Biochemist: The target is the CdiI immunity protein domain-containing protein from Alysiella filiformis: MFFTHLNDFFEMLNHPSVELDEWYLADFIEQNVDVLQSHQAFDILVQFVSYLLQHDYGDFEYEIRTIIAALKRQADTNEIFWTEVQQNQFNHYFQAA

The starting minibinder is: MSPEEERAMRRALERREEILRAPSSKEQKRLFLELIEDYQNGPPVYKPFAREVILQFVDEMIALLEASNQ

The two are predicted to dock like this:
Amino acid sequence: MFFTHLNDFFEMLNHPSVELDEWYLADFIEQNVDVLQSHQAFDILVQFVSYLLQHDYGDFEYEIRTIIAALKRQADTNEIFWTEVQQNQFNHYFQAA
Amino acid sequence: MSPEEERAMRRALERREEILRAPSSKEQKRLFLELIEDYQNGPPVYKPFAREVILQFVDEMIALLEASNQ
């Protein structure tokens, strides 16, 4: 489960039992984010963001930002809900209101 | 688009405007959390519209985290 692995990841950052190599974050993303289907990544993204909005994330802003960006990229694969045509229709609808 | 889709789109856009006009960071967070809950628990017709709004605010959150590193 992603959040179990995520918790283990941050516990290791807080209390490393061994020296962490420079690829530790990248390996986490490759193993736990890049393997997700788009809809899985989005559902995980909203759960993670919901948690972060309710808790203080003070110490690991770089790691958190990088994981969020990776989840967003994975969730935001070739799914374009608002094509140029739909965006134009959408804008026109609200201007007419 | 169907009337149901129009209502769903309008609701998502109203949420977006409410979040943008929120008077404080605390209220923005509260409203954003409500949008996420509406996505998770809402009807299928709402999900694509809510998803797009959520992704826009995730981009803002990423930018804020980057600025805090500066």

Structural biologist: Every verdict on binding here is computed from predicted structures, with nothing measured.

Biochemist: Any binding benefit from changing the binder's isoleucine 36 to methionine, glutamate 52 to glutamine, leucine 65 to isoleucine and serine 68 to glutamine?

Structural biologist: On the target, the isoleucine touches Val46, the glutamate Trp82, and the leucine Tyr57, Glu61 and Arg65; the serine grazes Glu61. Yes, a predicted benefit, making this our reference. Binder Met36 additionally reaches target Val49 and Ser50, Gln52 adds Phe90, Ile65 covers Leu52, Leu53 and Tyr57, and Gln68 hydrogen-bonds to the Leu52 and Leu53 backbone. Broader packing and backbone bonds probably help together.

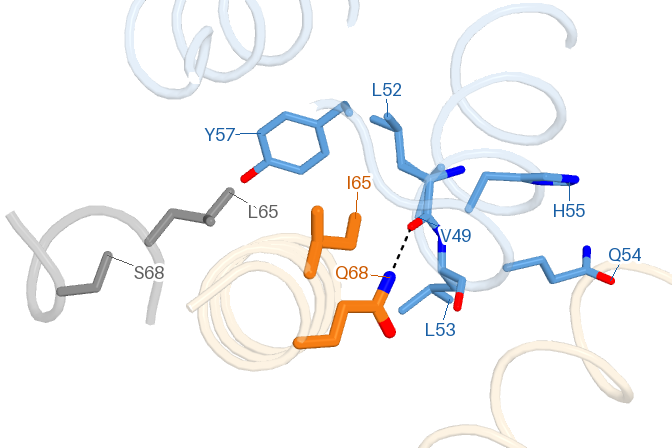
Leucine 65 to isoleucine and serine 68 to glutamine near Leu52 and Leu53, with old side chains gray, new ones orange and target residues blue. In every panel, a dashed line is a polar contact in that particular model; a bond that most other predictions lack is treated as absent in the text.

Biochemist: Briefly, what is expected from arginine 51 to leucine and glutamine 70 to histidine?

Structural biologist: The arginine, in helix 3, lies against target Phe42 and Phe81 and hydrogen-bonds to Ala75's backbone; the terminal glutamine skims Glu61. Expect greatly diminished binding. No reliable complex emerges, perhaps because leucine cannot supply that bond.

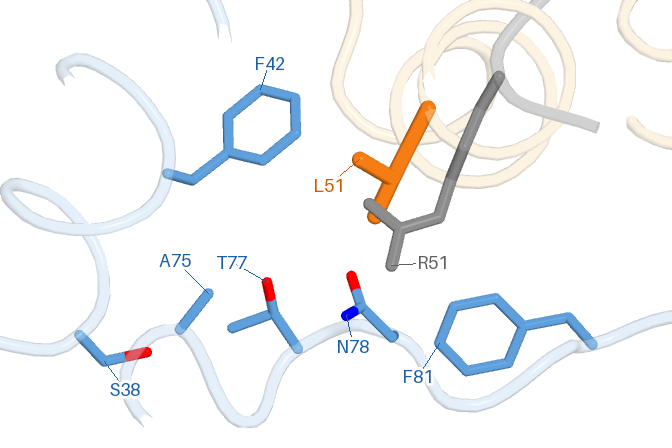
Arginine 51 to leucine, beside target Phe42, Ala75 and Phe81.

Biochemist: Should I worry about glutamate 5 to aspartate, arginine 16 to methionine, phenylalanine 49 to isoleucine and leucine 55 to glutamate?

Structural biologist: The glutamate hydrogen-bonds to target Gln86, the arginine grazes Phe94, the phenylalanine meets Trp82, Gln86 and Phe90, and the leucine Phe42. No, predicted binding hardly moves, so the reference stays. Positions 5 and 49 lose contacts, but Met16 may compensate against target Phe90, Tyr93 and Phe94.

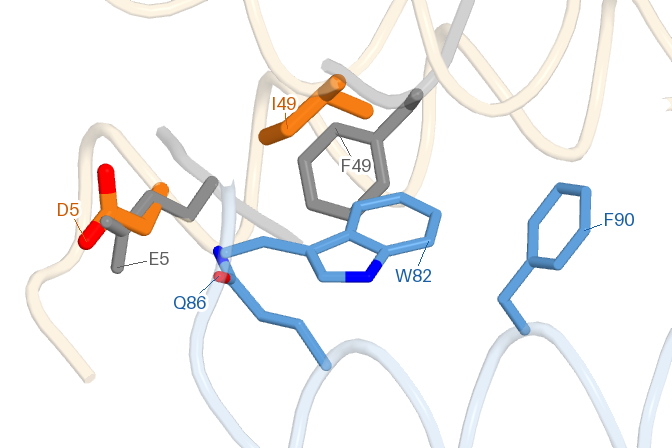
Phenylalanine 49 to isoleucine and glutamate 5 to aspartate, near target Trp82 and Gln86.

Biochemist: Proline 48 to methionine, glutamine 52 to tryptophan and valine 53 to isoleucine: keep or toss?

Structural biologist: The proline and glutamine touch target Trp82; the glutamine also meets Phe90, which the valine brushes. Either, as modelled binding is similar; we retain the reference. Met48 shifts to target Phe81 and Trp52 adds target Phe94, so extra bulk here apparently buys little.

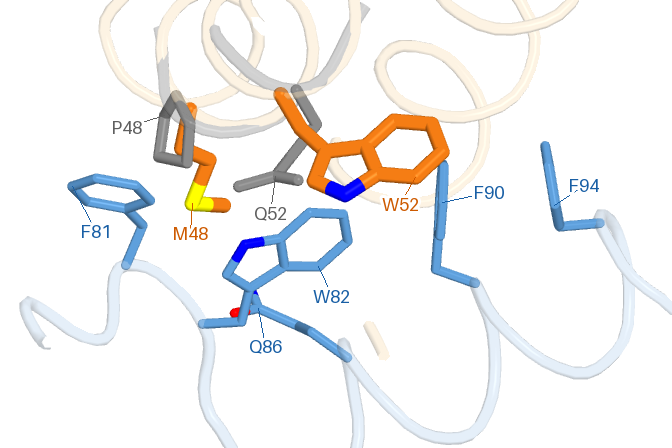
Glutamine 52 to tryptophan and proline 48 to methionine, near target Phe81 and Trp82.

Biochemist: Any benefit from isoleucine 54 to methionine, glutamine 56 to aspartate, methionine 61 to leucine and asparagine 69 to methionine?

Structural biologist: The isoleucine contacts target Phe42 and Val46, the glutamine Phe94 and the methionine Val49; the asparagine bonds to Tyr57's backbone. None; they're a large predicted liability. Positions 54 and 61 keep their partners, but Asp56 loses target Phe94, and Met69 moves to target Glu61 and Ile64. Releasing Tyr57, which binder Ile65 also leaves, may contribute.

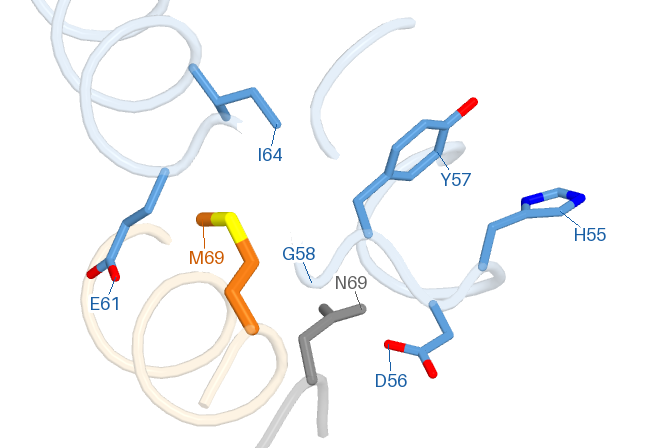
Asparagine 69 to methionine, near target Tyr57, Glu61 and Ile64.

Biochemist: What is the expected effect of methionine 1 to tyrosine, glutamate 5 to glutamine, leucine 13 to valine and glutamine 52 to valine?

Structural biologist: The first two contact target Gln86, the leucine Phe90 and Tyr93, and the glutamine Trp82 and Phe90. Essentially none is expected, so the reference stands. Tyr1 bonds to target Gln86's backbone as binder Gln5 disengages, and both valines find aromatic partners, suggesting an adaptable patch.

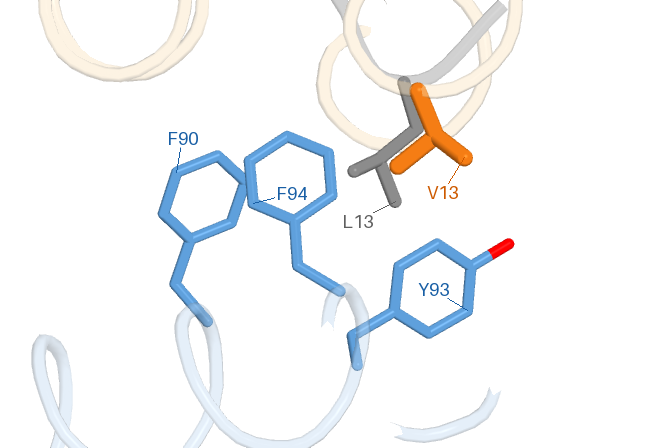
Leucine 13 to valine, near target Phe90, Tyr93 and Phe94.

Biochemist: Should phenylalanine 32 to tryptophan and leucine 33 to alanine concern me?

Structural biologist: In helix 2, the phenylalanine grazes target Leu53, while the leucine covers Ser50, Leu53 and Gln54. Yes, binding is predicted to worsen sharply. Trp32 gains packing and a hydrogen bond to target Ser50, but binder Ala33 seems too short to reach, and neighbouring contacts disappear.

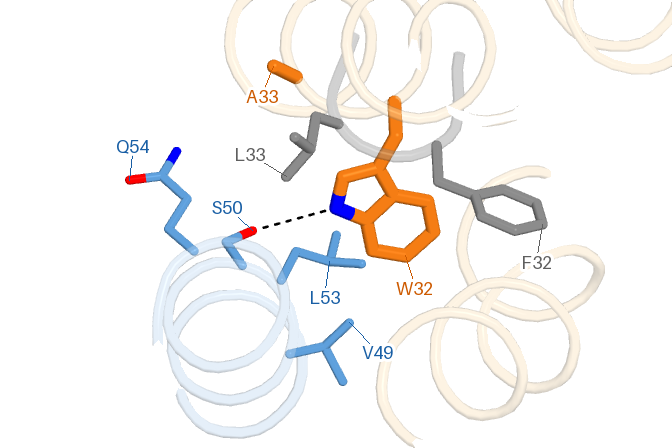
Leucine 33 to alanine and phenylalanine 32 to tryptophan, near target Ser50 and Leu53.

Biochemist: Leucine 33 to threonine and glutamine 52 to methionine: keep or toss?

Structural biologist: The leucine spans that same patch, and the glutamine touches target Trp82 and Phe90. Toss; predicted binding worsens. Met52 keeps both partners, whereas Thr33 only brushes target Leu53, again suggesting that position needs a larger hydrophobic residue.

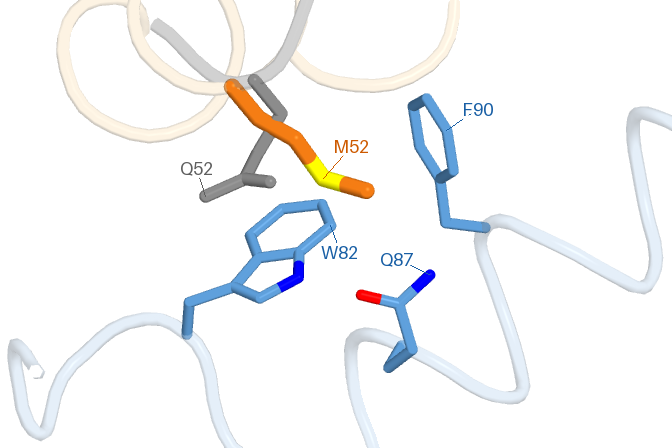
Glutamine 52 to methionine, near target Trp82 and Phe90.

Biochemist: Any gain from methionine 1 to phenylalanine, leucine 13 to phenylalanine, glutamine 68 to isoleucine and asparagine 69 to phenylalanine?

Structural biologist: The methionine touches target Gln86 and the leucine Phe90 and Tyr93; the amides bond to backbone at Leu52, Leu53 and Tyr57. None; they're a computed liability. All four newcomers make contact, Phe69 reaching target Glu61 and Ile64, but packing probably cannot repay the lost hydrogen bonds.

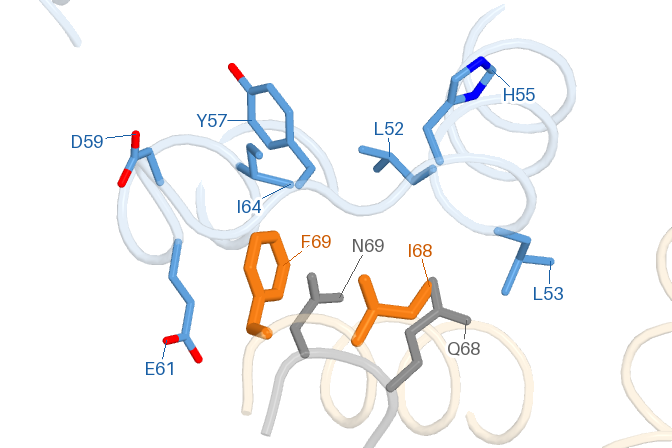
Asparagine 69 to phenylalanine and glutamine 68 to isoleucine, near target Leu53 and Tyr57.

Biochemist: In short, what should leucine 13 to arginine, glutamate 17 to phenylalanine, valine 58 to alanine and leucine 64 to valine do?

Structural biologist: Leu13 meets target Phe90 and Tyr93, the glutamate nothing steadily, the valine Lys72, and the other leucine, faintly, Leu53. Expect about the same binding, leaving the reference unchanged. Arg13 lies against target Tyr93 and Phe94. Packing by binder Phe17 and Val64 on target Ala97 and Leu53 may offset the looser Lys72 contact.

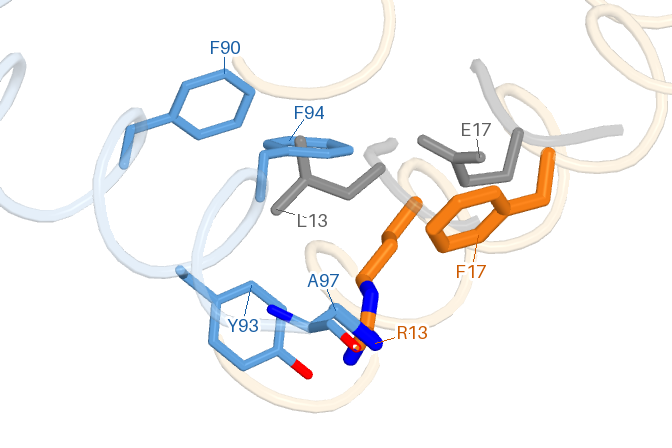
Leucine 13 to arginine and glutamate 17 to phenylalanine, near target Tyr93 and Ala97.

Biochemist: Need I worry about glutamine 40 to tyrosine, methionine 61 to valine and isoleucine 65 to valine?

Structural biologist: The glutamine touches target Val46, the methionine Val49, and the isoleucine Leu52, Leu53 and Tyr57. Yes, predicted binding falls steeply. Tyr40 takes over binder Tyr39's bond to target Asp43, Val61 adds target Leu53, and Val65 loses target Leu52. Shorter side chains and a displaced bond may both disturb the fit.

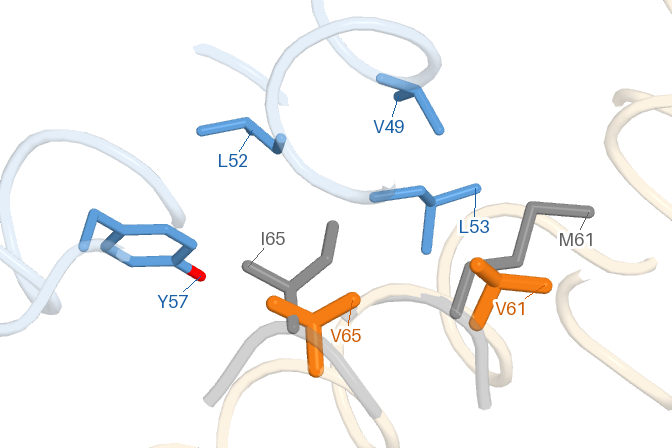
Isoleucine 65 to valine and methionine 61 to valine, near target Val49 and Leu52.

Biochemist: Methionine 9 to lysine, proline 48 to alanine, isoleucine 65 to leucine and asparagine 69 to serine: keep or toss?

Structural biologist: The methionine meets target Gln89, the proline Trp82, and the isoleucine Leu52, Leu53 and Tyr57, whose backbone the asparagine holds. Toss; modelled binding worsens. Leu65 picks up the backbone bond that binder Ser69 lacks, but Lys9 and Ala48 lose hold of the target, plausibly causing the decline.

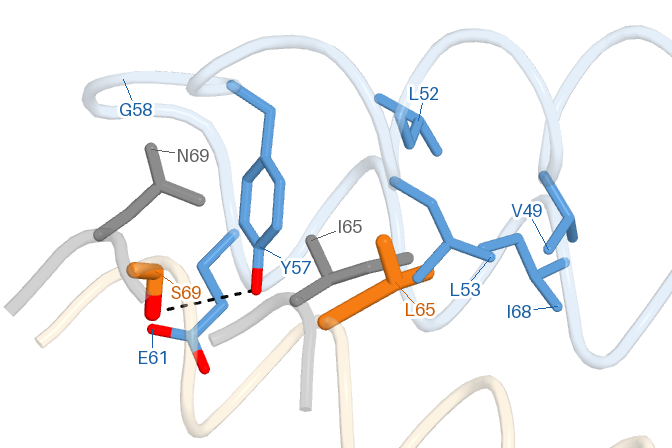
Isoleucine 65 to leucine and asparagine 69 to serine, near target Leu52 and Tyr57.

Biochemist: Any benefit from glutamate 17 to alanine and isoleucine 62 to valine?

Structural biologist: The glutamate has no stable partner, and the isoleucine rests on target Ile68. Yes, a predicted benefit, and this design becomes the reference. Neither position changes partners, so the contacts don't explain it.

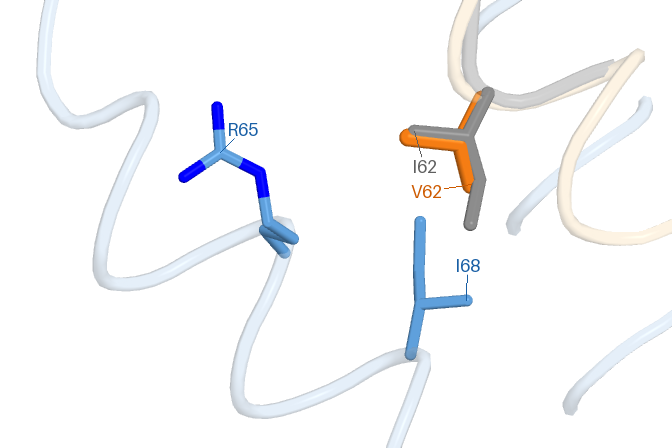
Isoleucine 62 to valine, near target Arg65 and Ile68.

Biochemist: What is expected from leucine 13 to arginine, arginine 16 to proline, phenylalanine 32 to isoleucine and proline 48 to histidine?

Structural biologist: The leucine touches target Tyr93 and Phe94, and the arginine Phe94; the others graze Leu53 and Trp82, respectively. Expect much weaker binding. His48 meets target Trp82, but binder positions 13 and 16 lose target Phe94. Since Arg13 is tolerated in an earlier design, I suspect proline distorts helix 1.

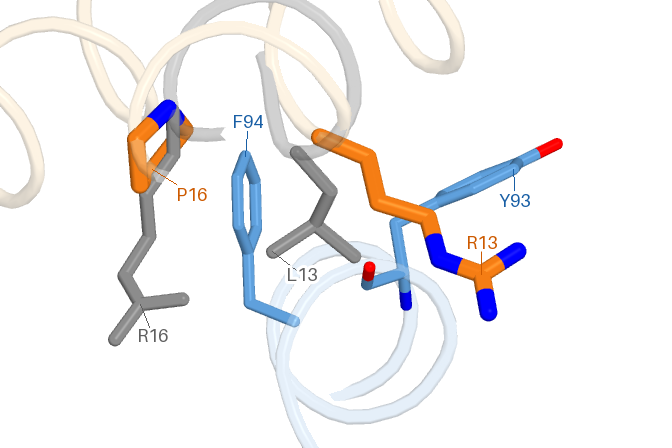
Leucine 13 to arginine and arginine 16 to proline, near target Tyr93 and Phe94.

Biochemist: Should I worry about glutamine 40 to glutamate, methionine 61 to arginine, valine 62 to leucine and asparagine 69 to serine?

Structural biologist: The first three touch target Val46, Val49 and Ile68, respectively; the asparagine bonds to the Tyr57 and Gly58 backbone. Yes, predicted binding is far worse, with no dependable arrangement. Placing charges against hydrophobic valines is a plausible cause.

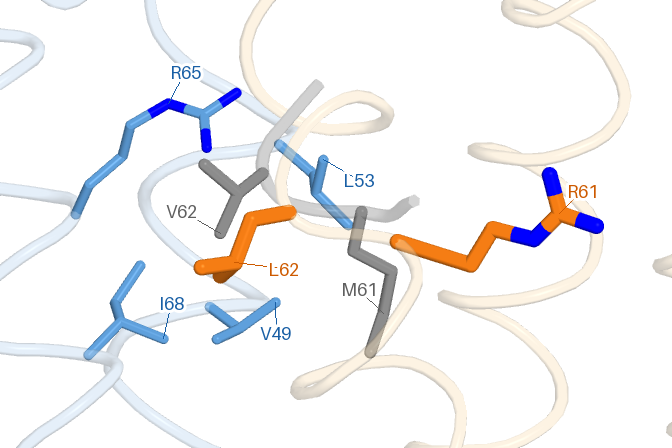
Valine 62 to leucine and methionine 61 to arginine, near target Val49 and Ile68.

Biochemist: Isoleucine 65 to leucine and glutamine 68 to serine: keep or toss?

Structural biologist: Both engage target Leu52 and Leu53, the isoleucine also Tyr57. Toss; computed binding worsens greatly. Leu65 loses target Tyr57, and binder Ser68 makes no lasting contact. Leucine reaches Tyr57 in other designs, so serine's missing backbone bonds seem the likelier cause.

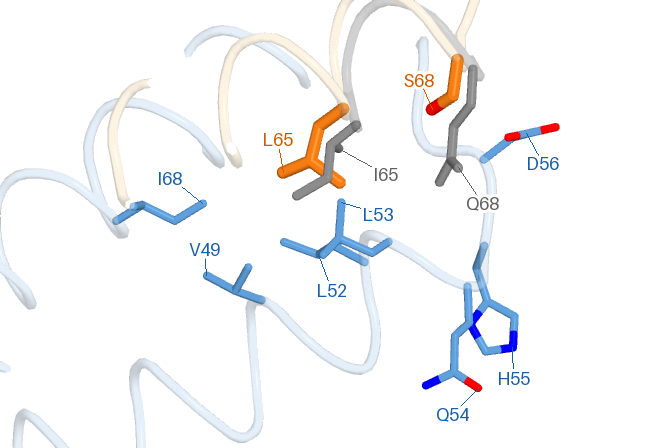
Isoleucine 65 to leucine and glutamine 68 to serine, near target Leu52 and Leu53.

Biochemist: Any gain from methionine 36 to isoleucine, glutamine 52 to glutamate, leucine 55 to glutamine and isoleucine 65 to leucine?

Structural biologist: The methionine spans target Val46, Val49 and Ser50, the glutamine Trp82 and Phe90, the leucine Phe42, and the isoleucine Leu52, Leu53 and Tyr57. None; they're a major predicted liability. The binder finds no convincing placement, possibly from reduced reach and added polarity along a hydrophobic surface.

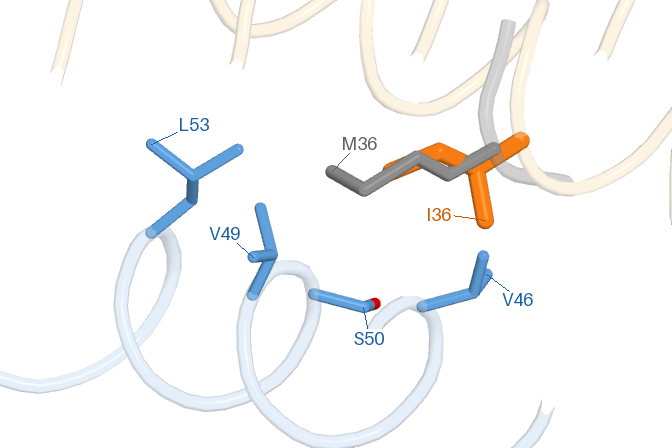
Methionine 36 to isoleucine, near target Val46, Val49 and Ser50.

Biochemist: Briefly, what should leucine 20 to glutamate, arginine 21 to alanine and phenylalanine 57 to asparagine do?

Structural biologist: None of the originals consistently touches the target. They're expected to enhance binding, so the replacements carry forward. Only Glu20 even brushes the target, at Phe94. Binder Ile65 gains target Val49, while Asn69 loses its bond to target Gly58. The effect may be indirect; the contacts leave it unexplained.

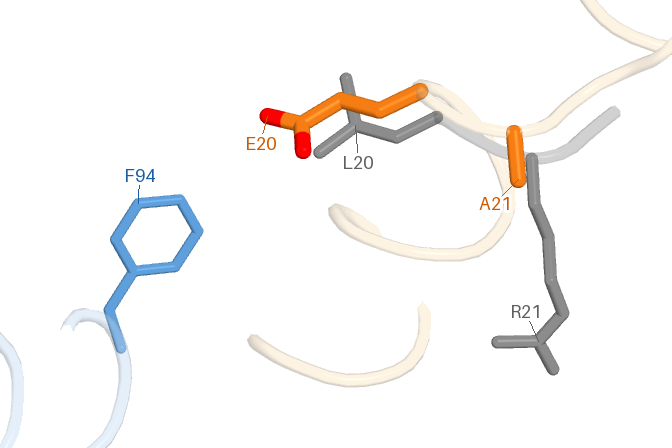
Leucine 20 to glutamate and arginine 21 to alanine, with target Phe94.

Biochemist: Which design is best overall?

Structural biologist: That last one, predicted to bind far better than the start: MSPEEERAMRRALERRAEIEAAPSSKEQKRLFLELMEDYQNGPPVYKPFARQVILQNVDEMVALIEAQNQ

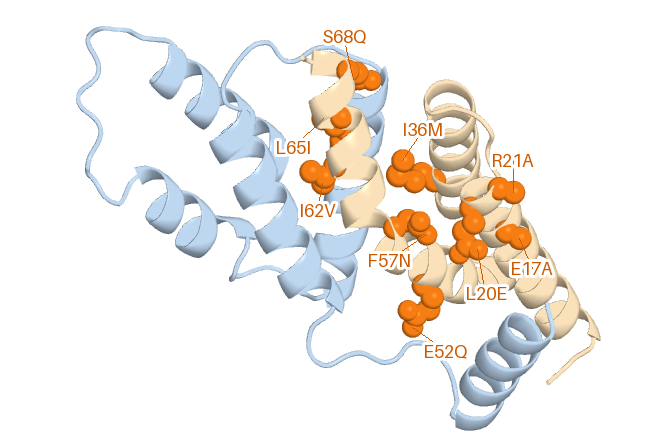
The final complex, with the target pale blue, the binder pale orange and side chains differing from the start as orange spheres.

Biochemist: What does this target want from a binder?

Structural biologist: The predictions favor substantial hydrophobic side chains, binder Leu33, Met36, Met61 and Ile65, along target Val46, Val49, Leu52, Leu53 and Tyr57. Polar anchors surround them: binder Tyr39 bonds to target Asp43, binder Asp59 pairs with target Lys72, and the long binder residues Arg51 and Gln68 reach target backbone. They also favor keeping the binder's Asn69, while positions 13 and 52 are more forgiving.

They disfavor shrinking binder residue 33, charging 61, putting proline within helix 1 and trading backbone hydrogen bonds for bulk. Because the replacements come in groups, each of these preferences remains an inference.